The peptidase S59 domain of rat nuclear pore complex protein Nup98-Nup96 poses a problem of mixed chemistry. The site considered here combines strands, helices and loops, and its nonpolar side chains lie among acidic and basic ones. A partner has to fit this surface while compensating the polar groups that it takes out of water. The starting point is a minibinder of 64 residues.

Target sequence: KVGYYTIPSMDDLAKITNEKGECIVSDFTIGRKGYGSIYFEGDVNLTNLNLDDIVHIRRKEVIVYVDDNQKPPVGEGLNRKAEVTLDGVWPTDKTSRCLIKSPDRLADINYEGRLEAVSRKQGAQFKEYRPETGSWVFKVSHF

Starting binder sequence: MVEYSDDEIIVYDPDGDYHRFVRKNGKWEEEFKSGDWPVYLYEDDDLIFLVVRRNGSFILYILN

Predicted starting complex, target first:
């Protein structure tokens, strides 16, 4: 898929895959440049997973397992603890209708604090907001 | 998809299930839902954040 990447790379994942087709990777990341990424700490079993079908990253949107009937139990595959980053998360100035990207203006309205409250409201753990890229980082227990 | 006005917010998925919020006494209240998927509404000052979680999905809407 265009703009998507993995760490380790797809080529490196192929090298890790054994003769039985098993693929277990530590600290796996899948992302889309300019939109976001998902980081999975620890060992992740990617065996027989179709990443293109499972992971979708769009503006302010992350989907892991489109079909609930195909989602594994918590702790298996990619349905597990993860750190989500969404890029391009900036508020709109209601008067000018332009995005507020200035770190000073974002600080004046406490945008990081508001994103922390939103994270807490949904039961996620807020990690970081980077105003330069509009990156909202939070941890979830599963998808 | 979200439709909203000063006193109404409707959040729906492609299947047609939806959550309807109405503003009563200065607060947003969920007046109706036909889907089991959570919608988290957080209002602070002039910003409304909606987080829609549908089994495996996470979608953020920022309304002002």
């Amino acid at each position: 898929k265009v703009g998507y990447y993995t760490i380790p790379s797809m080529d490196d994942l192929a090298k890790i895959t054994n003769e039985k087709g098993e693929c277990i990777v530590s600290d796996f990341t899948i992302g889309r440049k300019g939109y976001g990424s998902i980081y999975f700490e620890g060992d992740v079993n990617l065996t027989n997973l179709n990443l293109d079908d499972i992971v979708h990253i769009r503006r302010k949107e992350v989907i892991v397992y489109v079909d609930d009937n195909q989602k594994p139990p918590v702790g298996e595959g990619l349905n597990r603890k993860a750190e989500v980053t969404l890029d391009g998360v900036w508020p709109t100035d209601k008067t000018s209708r332009c995005l507020i990207k200035s770190p000073d203006r974002l600080a004046d309205i406490n945008y990081e604090g508001r994103l922390e409250a939103v994270s807490r409201k949904q039961g996620a753990q807020f990690k970081e907001y980077r105003p330069e890229t509009g990156s909202w980082v939070f941890k979830v227990s599963h998808f | 998809m979200v439709e909203y006005s000063d006193d109404e917010i409707i959040v729906y998925d492609p299947d047609g299930d939806y959550h309807r919020f109405v503003r009563k006494n200065g607060k947003w209240e969920e007046e109706f839902k036909s889907g089991d998927w959570p919608v988290y509404l957080y209002e602070d000052d002039d910003l409304i954040f909606l987080v829609v979680r549908r089994n495996g999905s996470f979608i953020l809407y920022i309304l002002n």

All structures and changes in binding described here are computed, and none is confirmed by measurement. Each variant is made from the running best, which at first is the starting design.

## Variant 1: S57W

The predicted outcome of S57W is a large loss of binding. Binder Ser57 rests against target Ile63, in a strand that makes backbone hydrogen bonds to the target. With tryptophan there, the binder cannot be placed reliably. A broad, rigid indole may be hard to accommodate beside the paired strands, and serine stays.

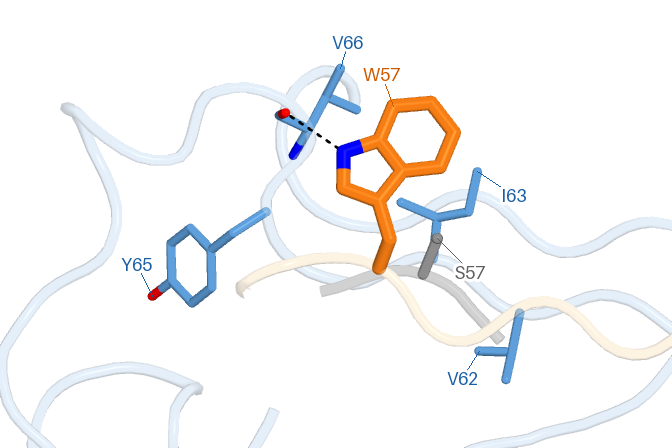
S57W is shown with the old side chain in gray, the new one in orange, and target Val62, Ile63, Tyr65 and Val66 in blue. Only one of the repeated predictions is pictured each time, with dashes for its possible hydrogen bonds; the description keeps to bonds found in a majority of the models.

## Variant 2: Y42V

The Y42V change is predicted to be neutral for binding. On its binder strand, Tyr42 meets Ala117 and Val118 of a target helix. Valine keeps Val118 and exchanges Ala117 for target Lys121, while binder Val51 loses touch with target Gln122. A smaller nonpolar group seems sufficient here, but it offers no advantage and is not kept.

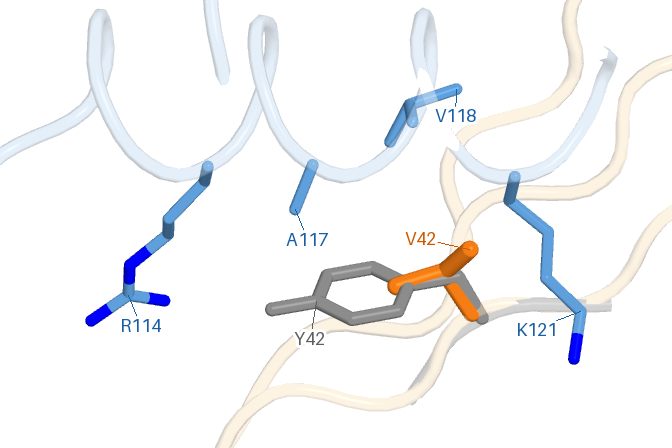
Y42V is shown beside target Arg114, Ala117, Val118 and Lys121.

## Variant 3: D44Y

With the running best as the baseline, D44Y leaves computed affinity about level. Binder Asp44, a strand residue, lies against target Arg114 and forms both a salt bridge and a backbone hydrogen bond with it. Tyrosine gives up the salt bridge, keeps the rest and reaches target Ala117. Among other shifts, binder Tyr42 gains a hydrogen bond to target Gln122, and binder Arg53 loses one to target His142. The gains and losses may cancel, and aspartate remains.

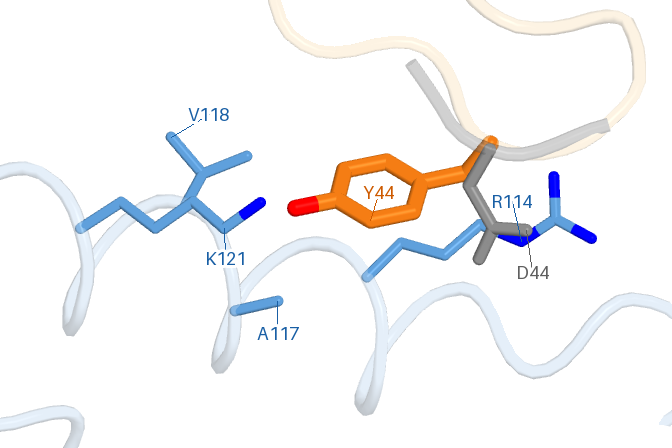
D44Y is shown with target Arg114, Ala117, Val118 and Lys121.

## Variant 4: S57E

Following S57E, the binder is expected to bind about as strongly as before. Glutamate preserves serine's contact with target Ile63, although it brings a negative charge near target Glu61, and binder Val51 parts from target Gln122. The position apparently accepts a longer side chain that is flexible, which points to shape as tryptophan's difficulty. The replacement is not carried forward.

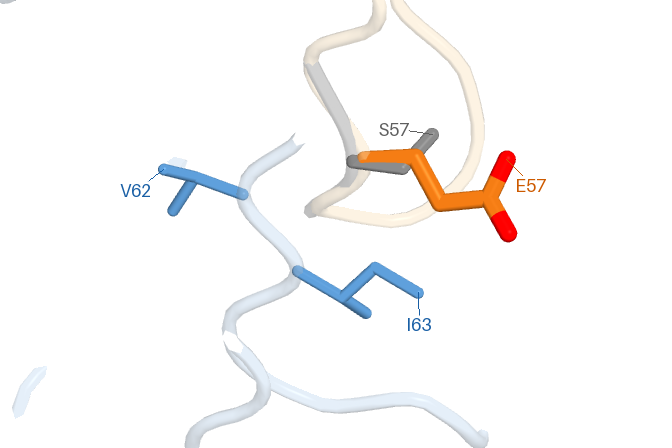
S57E is shown next to target Val62 and Ile63.

## Variant 5: N55S

Against the running best, the N55S variant wins narrowly on predicted affinity. In a binder loop, Asn55 only grazes target Val64, Tyr65, Asp68 and Lys71. Serine settles against Asp68 and hydrogen-bonds to it, and binder Phe58 gains contact with target Val62. The shorter side chain plausibly puts its donor at a better distance from the acid. This variant becomes the running best.

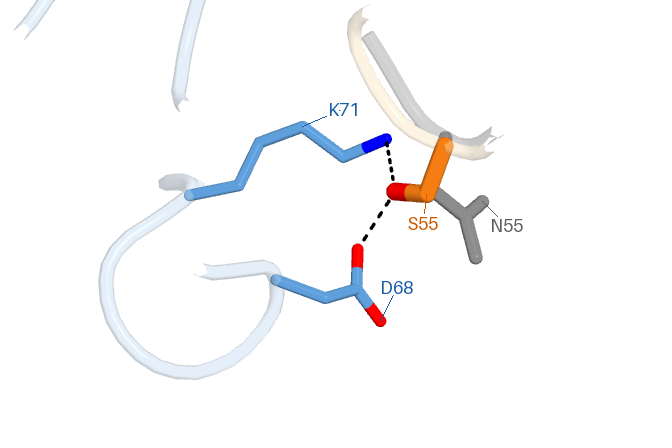
N55S is shown with target Asp68 and Lys71.

## Variant 6: I59K

On the modelled evidence, I59K is a gain for binding. Ile59, in the binder's pairing strand, lies against target Glu61. Lysine maintains that contact and adds a hydrogen bond to the backbone of target Arg59. Its long chain ends in a donor that isoleucine lacks, and its charge may suit the neighbouring glutamate, though no salt bridge appears. Lys59 joins Ser55 in the running best.

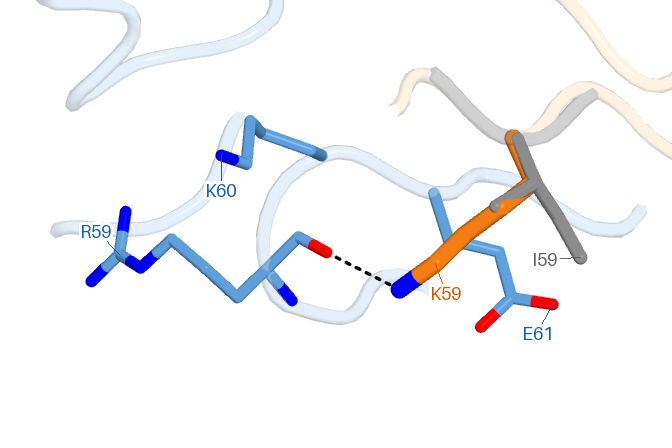
I59K is shown alongside target Arg59, Lys60 and Glu61.

## Variant 7: Y40H

The computed outcome of Y40H is no real change in binding. From its binder strand, Tyr40 touches Lys121 and Gln122 on the target helix, whereas histidine retains only Gln122. Binder Tyr42 trades target Arg114 for Lys121, and binder Asn64 gains contacts with target Lys94 and Arg97. These adjustments may make up for the smaller ring. Tyrosine is retained.

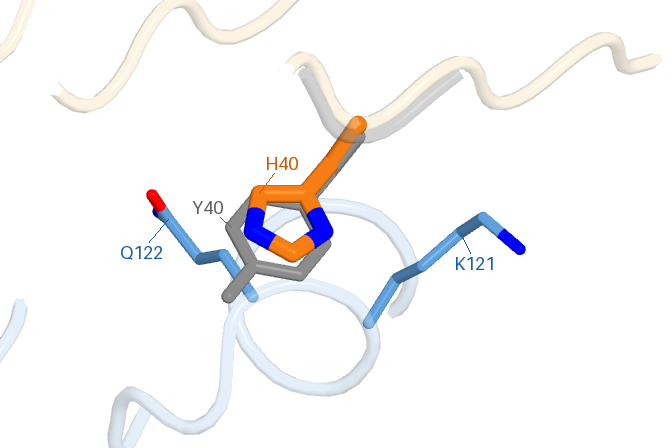
Y40H is shown beside target Lys121 and Gln122.

## Variant 8: L60K

The L60K change is predicted to hurt binding severely. Binder Leu60 pairs its backbone with that of target Lys60 and rests against that residue, Val89 and Trp136. The lysine variant yields no trustworthy complex. A likely cause is the cost of drawing a charged amine out of water into largely nonpolar surroundings. Leucine stays.

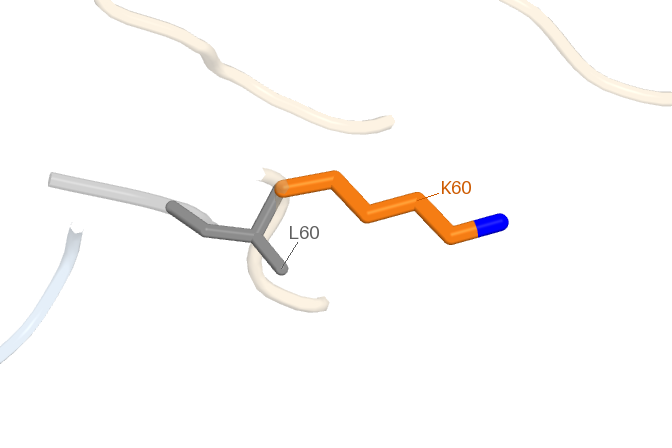
L60K is shown with the old binder laid onto the new pose and no target residue near enough to draw.

## Variant 9: F49V

Relative to the running best, F49V sharply lowers predicted affinity. Phe49 extends from a binder strand across Tyr111, Arg114, Leu115 and Val118 of the target helix. Valine touches target Val118 and Trp136, and the binder sits in a different arrangement. The short branched group probably cannot fill the space of the ring, which appears to help set the binder's position. The variant is discarded.

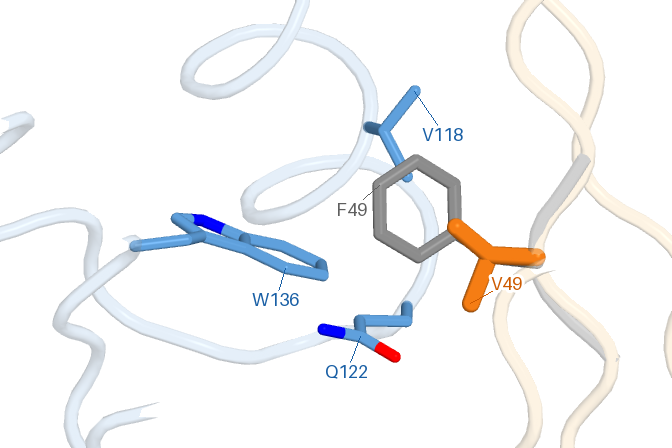
F49V is shown with target Val118, Gln122 and Trp136, the old binder laid onto the new pose.

## Variant 10: Y40E

Following Y40E, the binder is expected to bind far more weakly. Tyrosine's contacts with target Lys121 and Gln122 give way to a model too uncertain to interpret. Since histidine is tolerated, the position may need a ring or may disfavor a negative charge, despite the nearby target lysine. The running best keeps Tyr40.

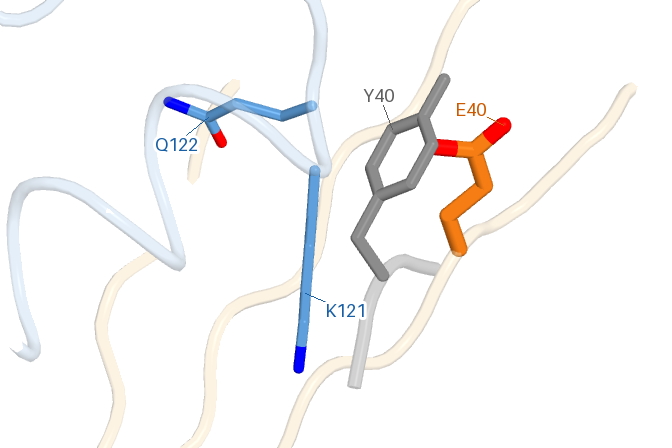
Y40E is shown with target Lys121 and Gln122.

## Variant 11: D46L

Against the running best, the D46L variant loses heavily on computed affinity. Asp46, in a binder loop, forms a salt bridge with target Arg114, while leucine meets target Ile109 instead. The effect spreads: binder Asp44 loses its backbone hydrogen bond and packing with Arg114, and binder Leu47 loses contact with it too. Asp46 seems to hold the arginine where its neighbours can use it, and it is retained.

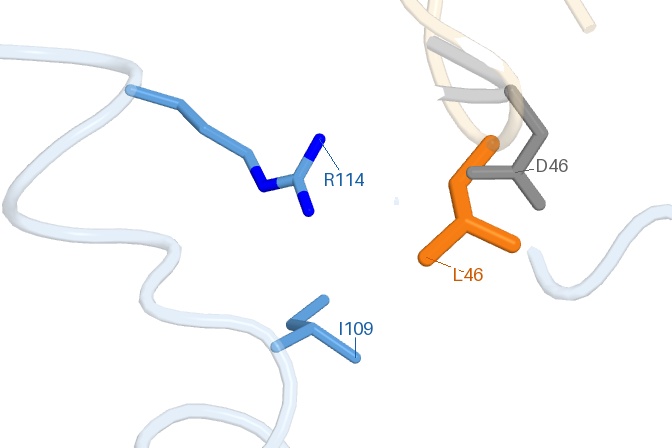
D46L is shown with target Ile109 and Arg114.

## Variant 12: L41Q

As modelled, L41Q is of little consequence for binding. Leucine at this binder strand position only brushes target Lys121, and glutamine does the same. Binder Tyr42 loses contact with target Arg114 at no evident cost. Polarity probably matters little in a side chain so marginal to the interface, and the running best is unchanged.

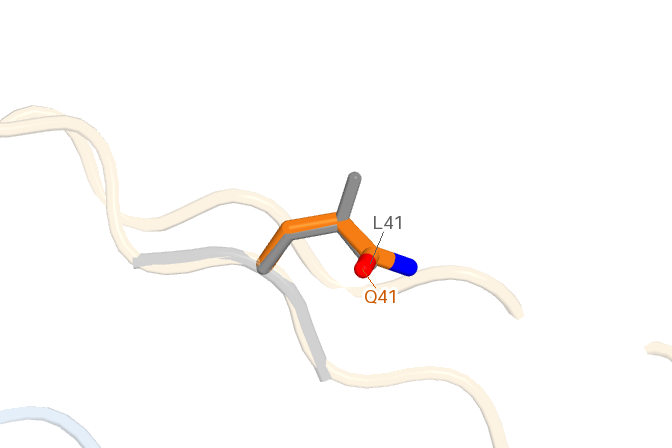
L41Q is shown with no target residue close enough to draw.

## Variant 13: L41H

The predicted outcome of L41H is essentially unchanged binding. Like leucine, histidine scarcely reaches target Lys121, and binder Val51 slips away from target Gln122. Aliphatic, amide and aromatic side chains thus behave alike, suggesting that this position contributes little to recognition. Leucine remains.

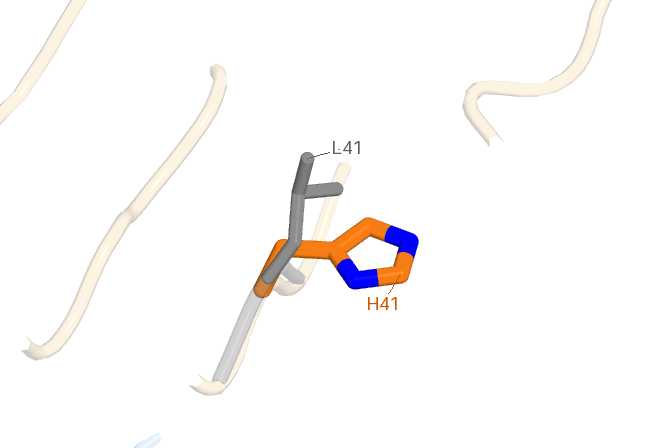
L41H is shown without target residues, none being close enough to include.

## Variant 14: F58R

The F58R change is predicted to help binding slightly. In the pairing strand, binder Phe58 contacts target Val62, Gln122 and Phe138. Arginine preserves the backbone hydrogen bond with Val62, lies against target Phe138 and Val140, and hydrogen-bonds to Gln122. Its methylene groups may stand in for the ring while its tip finds a polar partner.

Nearby, binder Ser55 exchanges a hydrogen bond to target Lys71 for bonds to the backbone of target Tyr65 and Asp68. Binder Arg53 loses its bond to target His142 and approaches the like charge of Lys71. The small gain may be the balance of these shifts, and Arg58 enters the running best.

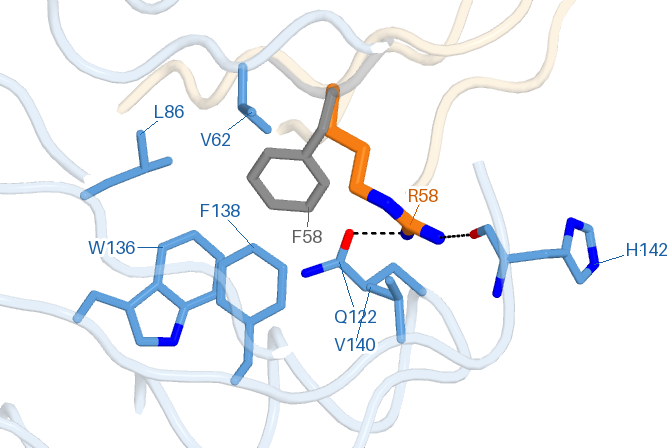
F58R is shown among target Val62, Leu86, Gln122, Trp136, Phe138, Val140 and His142.

## Variant 15: S57R

Compared with the running best, S57R keeps modelled affinity near baseline. Arginine retains serine's contact with target Ile63 and adds a salt bridge to target Glu61. However, binder Ser55 loses its bond to target Tyr65, and binder Arg58 leaves target Phe138. These losses, or competition from water, may offset the new ion pair. Serine is kept.

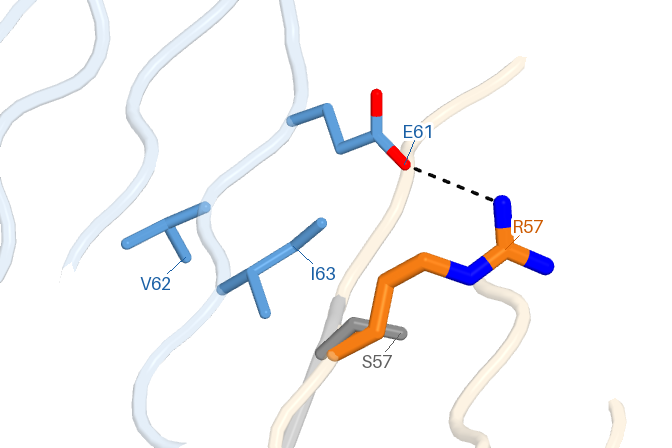
S57R is shown beside target Glu61, Val62 and Ile63.

## Variant 16: R58I

Following R58I, predicted binding is about as strong as before. Isoleucine keeps the backbone pairing but gives up arginine's hydrogen bond to target Gln122 and contact with Val140, lying instead against target Val62, Phe138 and Phe143. Among other adjustments, binder Arg53 regains its bond to target His142, and binder Ser57 and Lys59 form polar links to target Glu61. A positive charge therefore seems unnecessary at this position, although Arg58 stays in the running best.

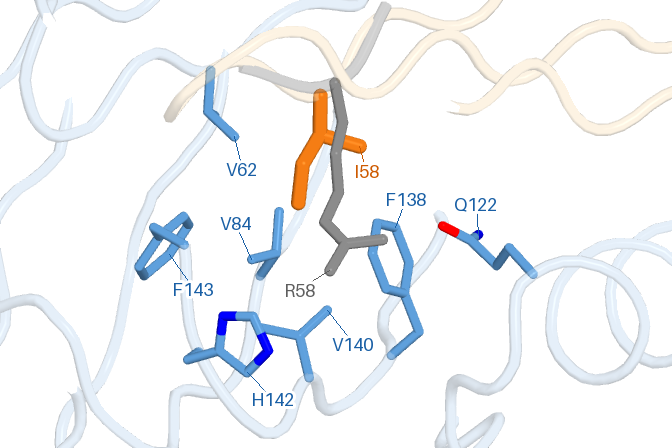
R58I is shown among target residues including Val62, Gln122, Phe138, Val140 and Phe143.

## Variant 17: S55Y

Against the running best, the S55Y variant loses by a wide margin on predicted affinity. Binder Ser55 nestles against target Asp67 and hydrogen-bonds to target Asp68 and the backbone of Tyr65 and Asp68. With tyrosine, no dependable binding arrangement emerges. Both residues carry a hydroxyl, but the ring presumably holds it too far out and crowds the loop. The replacement is dropped.

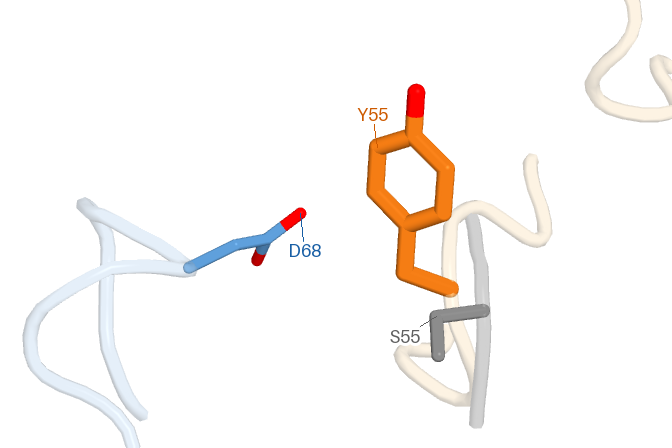
S55Y is shown with target Asp68, the old binder laid onto the new pose.

## Variant 18: I62D

By the computed evidence, I62D is a major loss for binding. Ile62, further along the binder's pairing strand, makes only glancing contact with target Val89, Trp90 and Tyr111, yet aspartate leaves the binder's placement unresolved. Such light contacts do not explain the size of the loss. A carboxylate may be costly beside these nonpolar groups, or aspartate may weaken the strand itself. Isoleucine stays.

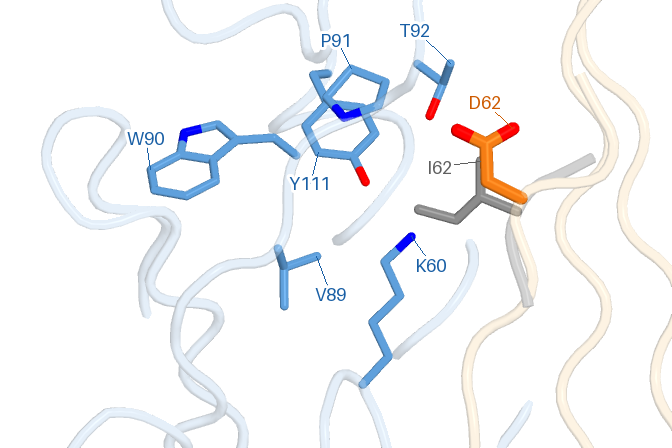
I62D is shown with target Lys60, Val89, Trp90, Pro91, Thr92 and Tyr111.

## The final design and the site's preferences

The best design overall is N55S+F58R+I59K. It is predicted to bind far better than the starting design, and its interface is modelled with moderate confidence.

Final binder sequence: MVEYSDDEIIVYDPDGDYHRFVRKNGKWEEEFKSGDWPVYLYEDDDLIFLVVRRSGSRKLYILN

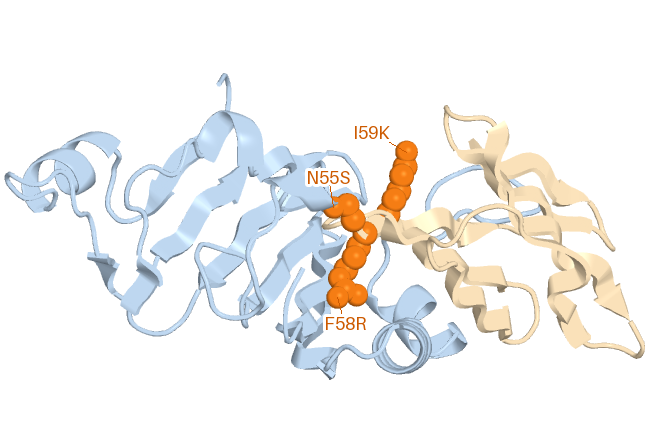
The final complex is shown with the target in pale blue, the binder in pale orange, and the side chains changed by N55S+F58R+I59K as orange spheres.

The predictions favor a binder that pairs its backbone, through positions 56, 58 and 60, with the target segment from Lys60 to Tyr65, while covering the helix from Tyr111 to Gln122. The side chains that appear to carry this interface are a large aromatic at binder position 49, a nonpolar group at 60 against target Trp136, and an acid at 46 facing target Arg114. A ring, either tyrosine or histidine, is favored at binder position 40.

Predicted gains come from a small hydrogen-bonding residue at binder position 55 and a lysine at 59, although the lysine's bond to target Arg59 is absent from the final model. At binder position 58, arginine slightly outperforms phenylalanine, and isoleucine does about as well as arginine. Positions 41, 42 and 44 tolerate the replacements tried, and 57 accepts flexible side chains of either charge.

The predictions argue against bulky rings at binder positions 55 and 57, acids at 40 and 62, lysine at 60, a small side chain at 49, and a nonpolar substitute for the acid at 46.